# Antibody recognition of a molybdopterin synthase sulfur carrier subunit

The target is the molybdopterin synthase sulfur carrier subunit from Saccharospirillaceae.

Target sequence: MSTYTVKFFARLREQTGTGSLEVPLEDAATLSALKAYLLAQYPQWQGALSGQLLTAVNQTMVSGDQTLKAGDEVAWFPPVTGG

Starting antibody Fv: VH: EVQLVESGGGLVQPGGSLRLSCAASGFTFSSSFMNWVRQAPGKGLEWVGEIINKAGSYTTHYAESVKGRFTISRDDSKNSLYLQMNSLKTEDTAVYYCARESFEHTDYDTHYIGFDPWGQGTTVTVSS VL: DIVMTQTPLSLSVTPGQPASISCKSSQSFNDIIARTIINWVLQKPGQSPQRLIYELSNRASGVPDRFSGSGSGTDFTLKISRVEAEDVGVYYCMQEWNGFTFGQGTKLEIK

The predicted pose of the binder on its target:
Amino acid sequence: MSTYTVKFFARLREQTGTGSLEVPLEDAATLSALKAYLLAQYPQWQGALSGQLLTAVNQTMVSGDQTLKAGDEVAWFPPVTGG
Amino acid sequence: EVQLVESGGGLVQPGGSLRLSCAASGFTFSSSFMNWVRQAPGKGLEWVGEIINKAGSYTTHYAESVKGRFTISRDDSKNSLYLQMNSLKTEDTAVYYCARESFEHTDYDTHYIGFDPWGQGTTVTVSS
Amino acid sequence: DIVMTQTPLSLSVTPGQPASISCKSSQSFNDIIARTIINWVLQKPGQSPQRLIYELSNRASGVPDRFSGSGSGTDFTLKISRVEAEDVGVYYCMQEWNGFTFGQGTKLEIK
């Protein structure tokens, strides 16, 4: 089964109770589909995943939707707070 | 006071098994992410694995060197973390530490602040 | 697998003088990732390891301001502006992007 990895960092680890999980590519093949898929599976994550997260795919920061492929690593970080 | 106390170390022959325990106190163990880290004699630190809390379905992750041989578990009702070590090799000889992943909450954000605390360690010797 | 390579492995410093410890990762991290995943740990003689620096540059509670962390890309540095006798021990960098990997350690001694 073709999968990719989603990693949660900083407060997202605490808020989701997880550091990473595997997602079947056939279930969510884009970043936007991934967020929707996870919220359908884990409605309690709406607070953690709401708003704009900083997103990296294979360690490259991305600013929009992106097609995912098997073996990709999606990393989510909280938005930068004013400082 | 926040404490972690390891136990269960000892002498075991190659191919043998041993189970380590880590008793936690002074914090909410059930919401914490817990880790095992080892240190071979005269060597540096090597991460062994982690176990996530109940909300994360107690998911575990392992260093490649121990996958398939070691199993991390926890009993939240006893504030205890465990490491089951099977098919032991001489290179598994080390002091084994448990450690908590720590988070700091501010009015504006939550920061991951590394492993804190660490236990005092328990010694495992794998030798014929 | 991400390898963290520390240099030097041993460092002997006159009290009051600065010290610098380098940690190089086997893969590059952008600045946001690096600020999240790079930590430093200290193990004093005869003691368990203890946190020192988290999120690249933040001092853990109780760590004196003479300690500072920095870096980008593959290169990360721990600096001690004025070494004191209590700073003796082994310093490890650590990454948490893919599992947790420590450097080999740098032993700091007083001349």
């Amino acid at each position: 089964m073709s999968t990719y990895t989603v990693k949660f960092f900083a407060r997202l680890r605490e808020q989701t109770g997880t550091g990473s999980l595997e997602v079947p590519l056939e279930d969510a093949a884009t970043l936007s589909a991934l967020k929707a898929y996870l919220l359908a599976q884990y409605p309690q994550w709406q607070g953690a995943l709401s708003g704009q997260l900083l997103t990296a795919v294979n360690q490259t920061m991305v600013s929009g939707d992106q097609t995912l492929k098997a073996g990709d690593e999606v990393a989510w970080f909280p938005p930068v707070t004013g400082g | 006071e926040v404490q972690l106390v390891e136990s269960g170390g000892g002498l075991v022959q190659p191919g043998g098994s041993l189970r380590l325990s880590c008793a936690a106190s002074g914090f909410t163990f059930s919401s914490s992410f817990m880790n095992w880290v080892r240190q071979a004699p005269g060597k540096g630190l090597e991460w062994v694995g982690e176990i996530i809390n109940k909300a994360g379905s107690y998911t575990t992750h392992y260093a490649e060197s121990v996958k398939g041989r070691f199993t991390i578990s926890r009993d939240d009702s006893k504030n205890s973390l465990y490491l089951q070590m099977n098919s032991l090799k001489t290179e598994d000889t080390a002091v084994y530490y448990c450690a908590r992943e720590s988070f700091e909450h501010t009015d504006y954000d939550t920061h991951y602040i590394g492993f804190d605390p660490w236990g005092q360690g328990t010694t495992v010797t794998v030798s014929s | 697998d991400i390898v963290m390579t520390q240099t030097p492995l041993s460092l002997s410093v006159t009290p009051g003088q600065p010290a610098s410890i380098s940690c190089k990762s086997s893969q590059s991290f952008n600045d946001i990732i690096a600020r999240t995943i790079i930590n430093w740990v200290l193990q004093k003689p005869g003691q368990s390891p203890q946190r020192l620096i988290y999120e690249l540059s933040n001092r853990a509670s109780g760590v004196p301001d003479r300690f500072s962390g920095s870096g980008s890309g593959t290169d990360f540095t721990l600096k001690i502006s004025r070494v004191e006798a209590e700073d003796v021990g082994v310093y490890y960098c650590m990454q948490e992007w893919n599992g947790f990997t420590f450097g080999q350690g740098t032993k700091l001694e007083i001349k």

All structures and binding outcomes described here are computational predictions, and none has been measured.

## CDR-H1 and the light-chain loops

Trial 1 makes the substitution H:p.Phe33Leu (H: and L: mark the antibody's heavy and light chains, target residues have no prefix, and each chain is numbered sequentially). In the starting design, H:Phe33 of CDR-H1 rests against Arg13, Gly17 and Thr18. Predicted affinity stays level with that of the parent, meaning the best design so far, which is retained unless a variant scores above it. Leucine keeps only the Arg13 contact, suggesting that the ring's wider reach brings little net benefit in this setting.

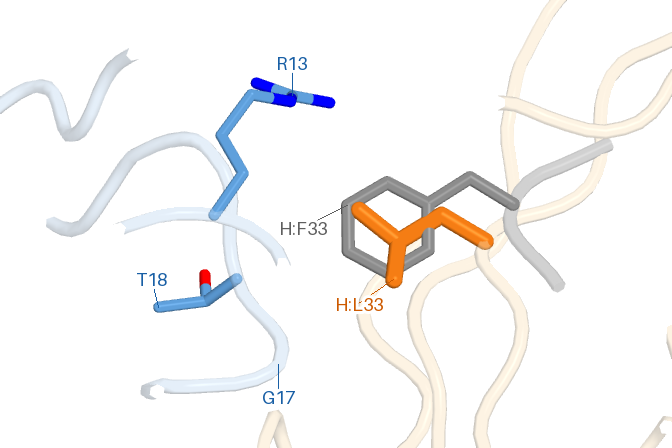
H:p.Phe33Leu, with the old side chain in gray, the new one in orange and target residues Arg13, Gly17 and Thr18 in blue. These views use one predicted model apiece and draw its polar contacts as dashes; only those that persist from model to model count as bonds in the text.

Trial 2, L:p.Ile33Leu, alters a CDR-L1 residue that lies against Gln59 and Phe77. The modelled interaction gets weaker. The variant cannot be placed reliably on the target, so its contacts are unknown. Because the two side chains are equally large and both hydrophobic, the site probably depends on the shape of the β-branched isoleucine.

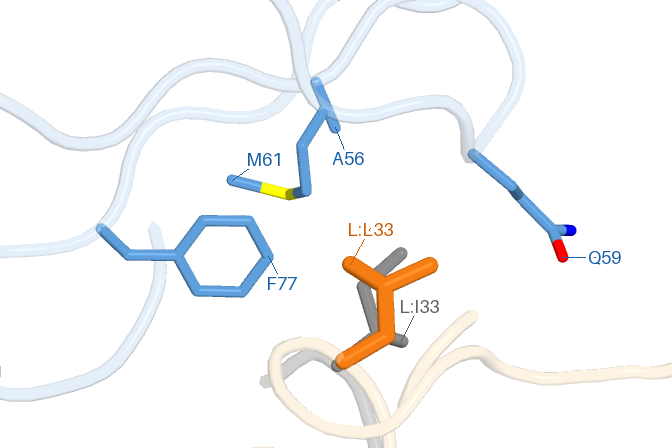
L:p.Ile33Leu beside target residues Ala56, Gln59, Met61 and Phe77.

Trial 3 introduces L:p.Trp97Glu in CDR-L3. The tryptophan contacts Lys7, Phe9, Gln59 and Ala75, and it hydrogen-bonds to Glu73 and, through its backbone, to Lys7. Predicted affinity falls, and no dependable binding geometry emerges. Glutamate could in principle pair with Lys7, but it removes a broad aromatic surface and may be repelled by Glu73.

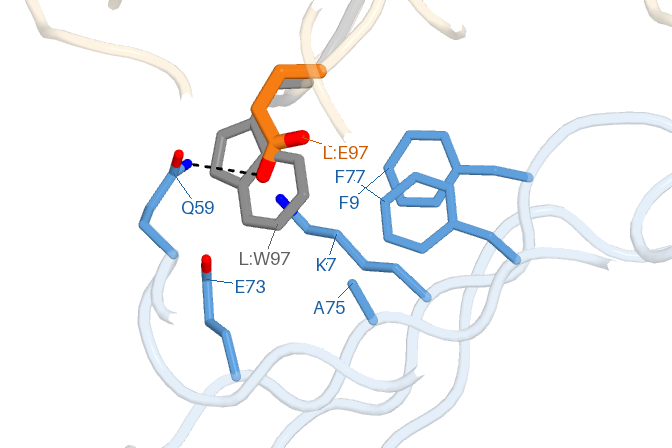
L:p.Trp97Glu among target residues Lys7, Phe9, Gln59, Glu73, Ala75 and Phe77.

In trial 4, H:p.Phe33Met replaces the ring beside Arg13, Gly17 and Thr18 with a flexible chain. The variant scores about the same as the parent. Methionine, like leucine, retains only Arg13. Elsewhere, H:Phe103 gains contact with Arg11, and L:Trp97 loses its hydrogen bond to Glu73. Heavy-chain position 33 seems to accept several hydrophobic shapes.

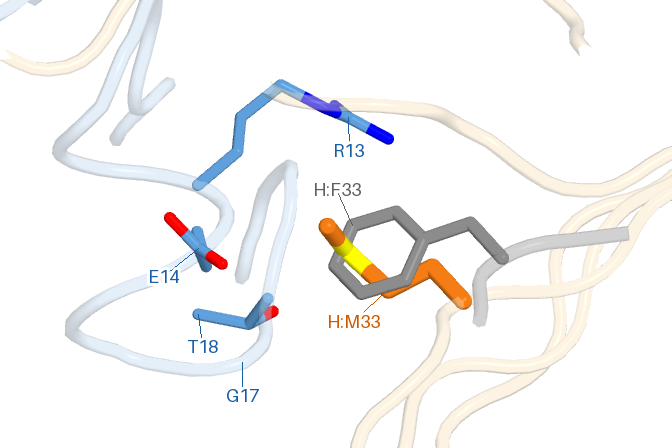
H:p.Phe33Met with target residues Arg13, Glu14, Gly17 and Thr18.

## CDR-H3 and CDR-H2

Trial 5 tests H:p.Asp109Tyr in CDR-H3, where the aspartate forms a salt bridge with Arg11. The substitution is disfavored by the calculation. The resulting complex is too uncertain to interpret, but loss of the charge pair and the difficulty of housing a bulky ring are both plausible causes.

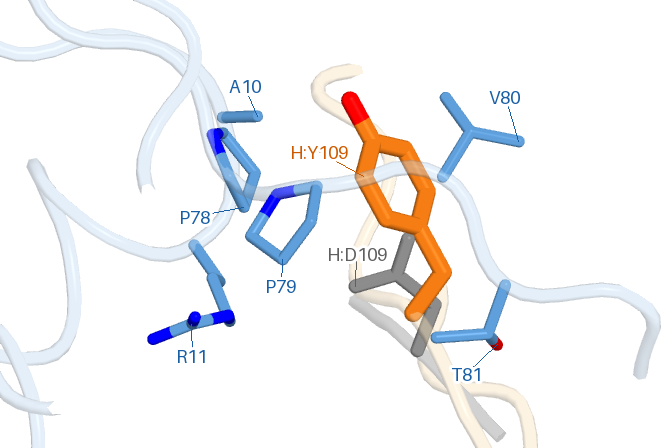
H:p.Asp109Tyr near target residues Ala10, Arg11 and Pro78 through Thr81.

Trial 6, H:p.Ala55Val, enlarges a CDR-H2 residue that only grazes Thr16 and Gly17. Predicted affinity is essentially unchanged. Valine settles against Gly17, while the hydrogen bond from L:Trp97 to Glu73 disappears. The added contact may be too small to matter, or the two changes may offset each other.

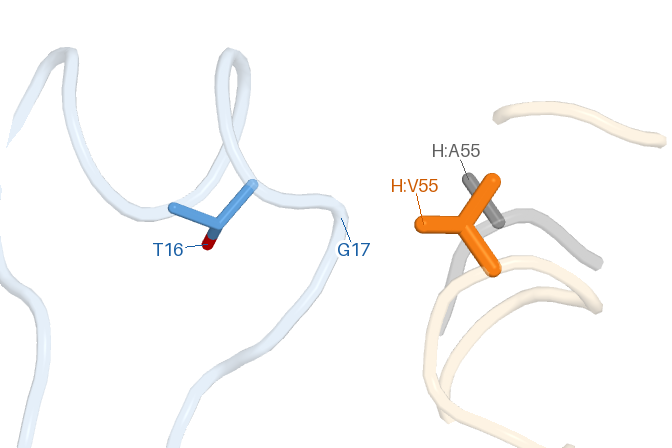
H:p.Ala55Val next to target residues Thr16 and Gly17.

Trial 7 makes H:p.Tyr58Asp at a CDR-H2 position with no persistent target contact. The modelled interaction holds steady. Aspartate finds no partner either, which probably explains why such a different side chain is tolerated. The bond between L:Trp97 and Glu73 is again lost, so it appears dispensable.

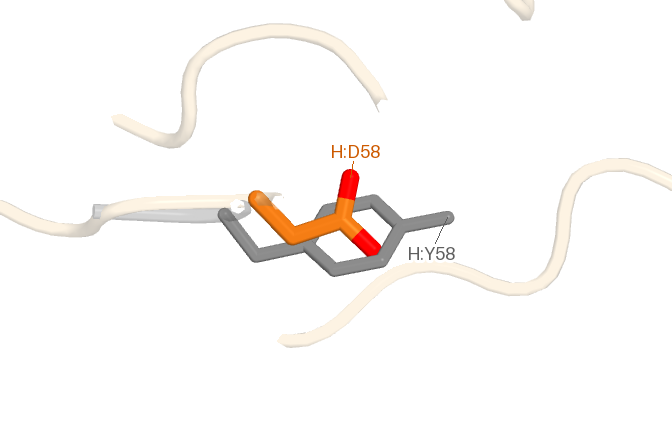
H:p.Tyr58Asp, with no target residue near enough to be drawn.

In trial 8, H:p.Thr110Glu replaces a CDR-H3 threonine that leans on Arg11. The calculation shows no clear preference. Glutamate maintains that contact but brings its negative charge close to Glu14, which loses its hydrogen bond with H:His105. Any attraction to the arginine may be cancelled by the neighboring acid.

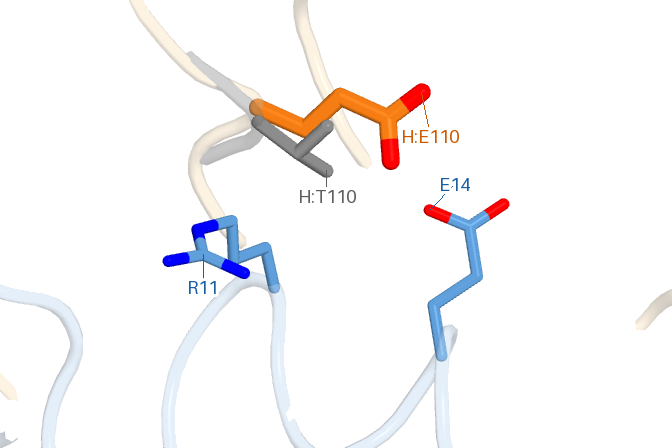
H:p.Thr110Glu with target residues Arg11 and Glu14.

## The light chain around target Phe9

Trial 9 introduces L:p.Ile37Asn in CDR-L1, where the isoleucine sits against Phe9. Predicted affinity decreases. No trustworthy arrangement of the complex is obtained, but a polar amide is probably a poor replacement for hydrocarbon beside this ring, since burying it without hydrogen-bond partners is costly.

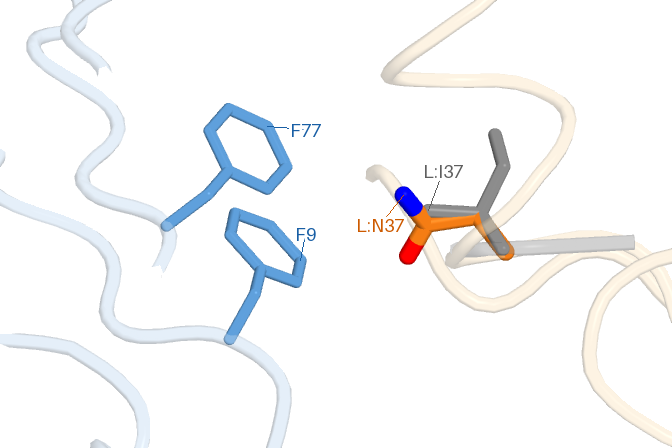
L:p.Ile37Asn beside target residues Phe9 and Phe77.

Trial 10, L:p.Glu96His, changes a CDR-L3 residue that makes only glancing contact with Phe9. Predicted affinity rises, and the variant becomes the parent. Histidine lies against Phe9 and H:Tyr112 gains contact with Arg13, although L:Trp97 gives up its hydrogen bond to Glu73. A largely neutral ring likely suits the phenyl group better than a carboxylate, which prefers to stay hydrated.

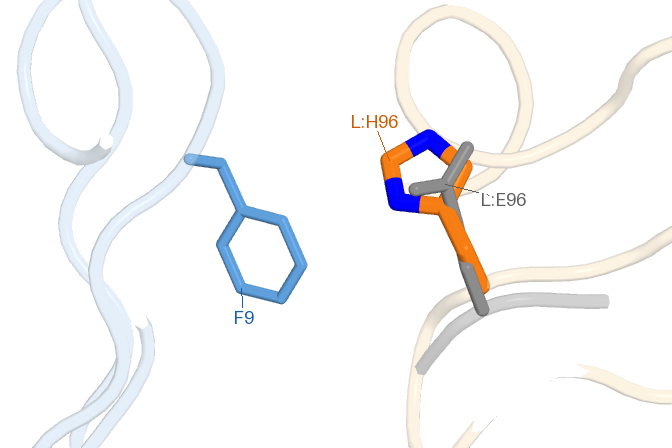
L:p.Glu96His next to target residue Phe9.

## The heavy chain along the target's Arg11–Thr18 segment and C-terminus

Trial 11 applies H:p.Phe33Tyr to the parent carrying L:His96, in which H:Phe33 touches Arg13 and Gly17. Predicted affinity remains much the same. Tyrosine preserves both contacts and adds hydrogen bonds to the backbone of Arg13, Gly17 and Thr18. These may simply replace bonds to water, leaving little net gain.

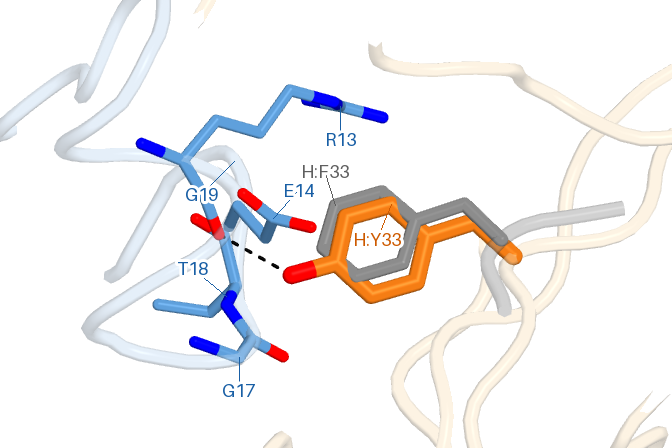
H:p.Phe33Tyr with target residues Arg13, Glu14 and Gly17 through Gly19.

Trial 12 tests H:p.Tyr108Arg in CDR-H3, where the tyrosine rests on Thr81 near the target's C-terminus. The variant scores on a par with the parent. Arginine only brushes Thr81, which suggests that close packing at this position contributes little.

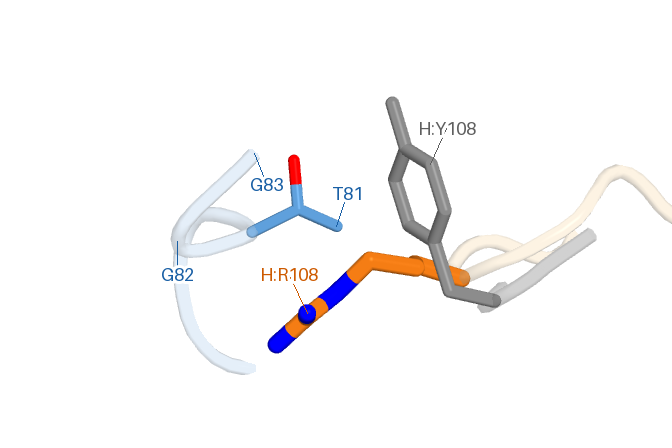
H:p.Tyr108Arg near target residues Thr81, Gly82 and Gly83.

In trial 13, H:p.Ile52Gly removes a CDR-H2 side chain that lies against Gly17. The modelled interaction gets much stronger, and the substitution joins L:His96 in the new parent. Glycine itself scarcely reaches Gly17, but H:Asn53 now forms a backbone-to-backbone hydrogen bond with that residue, and the backbone of H:Ala55 bonds to Gln44 and Trp45. The likely explanation is that less bulk, or glycine's conformational freedom, lets the loop fit its main chain against the target.

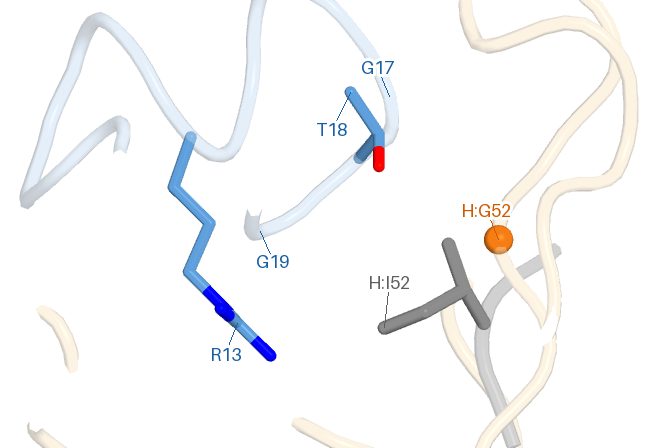
H:p.Ile52Gly beside target residues Arg13, Gly17, Thr18 and Gly19.

Trial 14, H:p.Thr110Lys, puts a positive charge in place of the threonine touching Arg11. Predicted affinity hardly moves. Lysine forms a salt bridge with Glu14, and H:Asn53 bonds to the Glu14 backbone. Arg11 gains contact with H:Phe103 and a salt bridge with H:Asp109 that this parent lacks. In exchange, H:Phe103 and H:Tyr112 leave Arg13, and H:His105 loses its bond to Glu14. With either charge at position 110, gains and losses appear to balance.

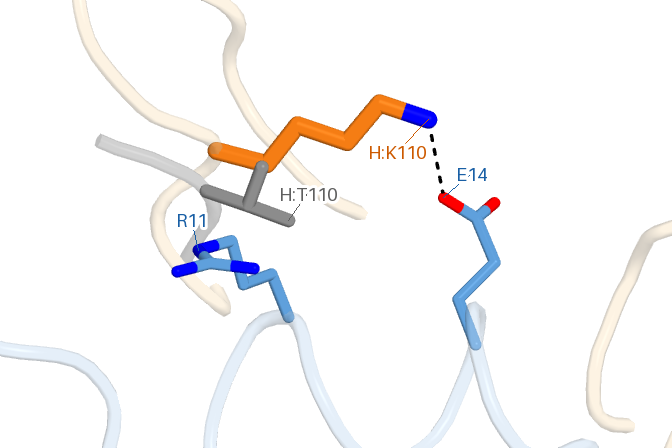
H:p.Thr110Lys with target residues Arg11 and Glu14.

Trial 15 makes H:p.Gly56Asp in CDR-H2, where the glycine shares a main-chain hydrogen bond with Thr16. The variant scores below the parent. Aspartate touches Thr18 instead, and the backbone bonds from H:Asn53 to Gly17 and from H:Ala55 to Gln44 and Trp45 are lost. A new contact between L:Ile32 and Leu54 does not compensate. The loop's close fit probably needs the small size or the backbone angles of glycine.

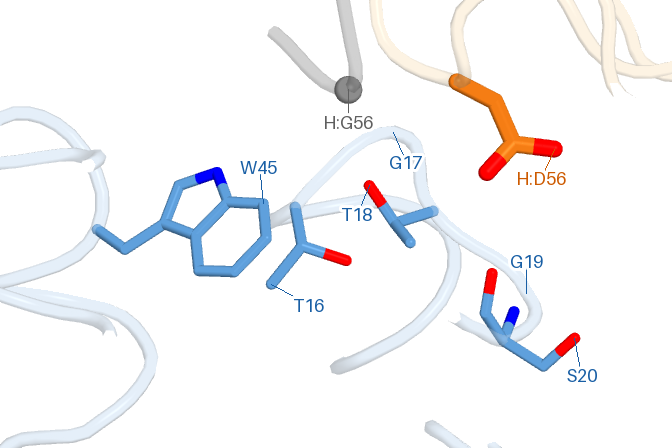
H:p.Gly56Asp near target residues Thr16 through Ser20 and Trp45.

Trial 16 applies H:p.Phe33Leu to the parent carrying L:His96 and H:Gly52, where the phenylalanine contacts Arg13, Gly17 and Thr18. Predicted affinity increases, and the substitution is kept. Leucine now rests against Gly17 and Thr18, whereas in trial 1 it touched only Arg13 and made no clear difference. The smaller side chain may suit the rearranged CDR-H2 nearby, although the trials do not separate the influence of H:Gly52 from that of L:His96.

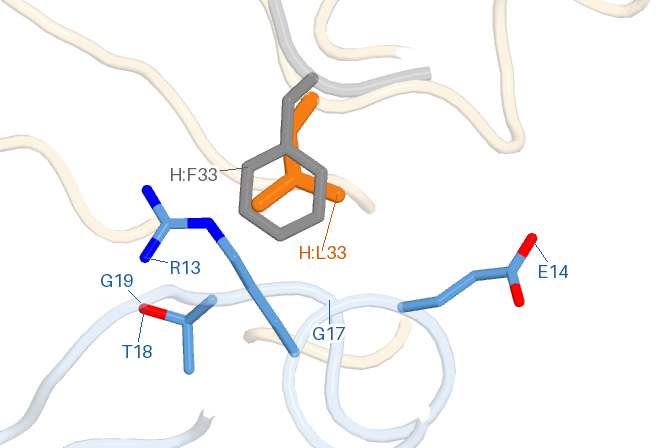
H:p.Phe33Leu with target residues Arg13, Glu14 and Gly17 through Gly19.

## The interface as a whole

The highest-ranked design combines L:p.Glu96His, H:p.Ile52Gly and H:p.Phe33Leu. Its interface is modelled with confidence, and its predicted affinity is far above that of the starting design.

Final antibody Fv: VH: EVQLVESGGGLVQPGGSLRLSCAASGFTFSSSLMNWVRQAPGKGLEWVGEIGNKAGSYTTHYAESVKGRFTISRDDSKNSLYLQMNSLKTEDTAVYYCARESFEHTDYDTHYIGFDPWGQGTTVTVSS VL: DIVMTQTPLSLSVTPGQPASISCKSSQSFNDIIARTIINWVLQKPGQSPQRLIYELSNRASGVPDRFSGSGSGTDFTLKISRVEAEDVGVYYCMQHWNGFTFGQGTKLEIK

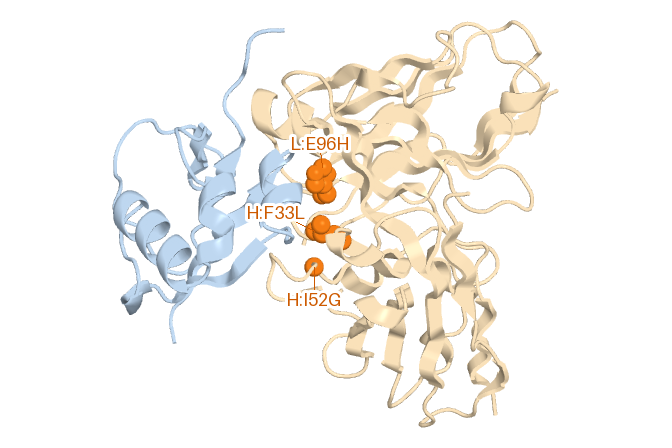
The final complex, with the target in pale blue, the antibody in pale orange and the side chains that differ from the start as orange spheres.

Against the target's Phe9 and Phe77, the predictions favor closely fitted hydrophobic and aromatic side chains. These are isoleucine at light-chain positions 33 and 37, the ring of L:His96 and the broad surface of L:Trp97. Acidic or small polar replacements are best avoided at these positions, and even leucine is disfavored in place of L:Ile33.

Along Thr16 to Thr18 and toward Gln44 and Trp45, the calculation favors a CDR-H2 that can hydrogen-bond through its backbone. H:Gly52 and H:Gly56 appear to allow this, while the larger residues tried there score lower. In the final background, leucine is preferred to phenylalanine at heavy-chain position 33.

Around Arg11, Arg13 and Glu14, the favored design offers mixed charged and aromatic partners. H:Glu50 and H:Glu101 form salt bridges with Arg13, H:Phe103 and H:Tyr112 lie against it, and H:His105 bonds to Glu14, though no trial varies these residues. H:Asp109, which bonds to Thr81 in the final model, is preferred to a bulky tyrosine. The charges tried at heavy-chain positions 58, 108 and 110 bring no predicted benefit, so the predictions chiefly favor a close fit at the target's aromatic patch and room for backbone pairing around Gly17.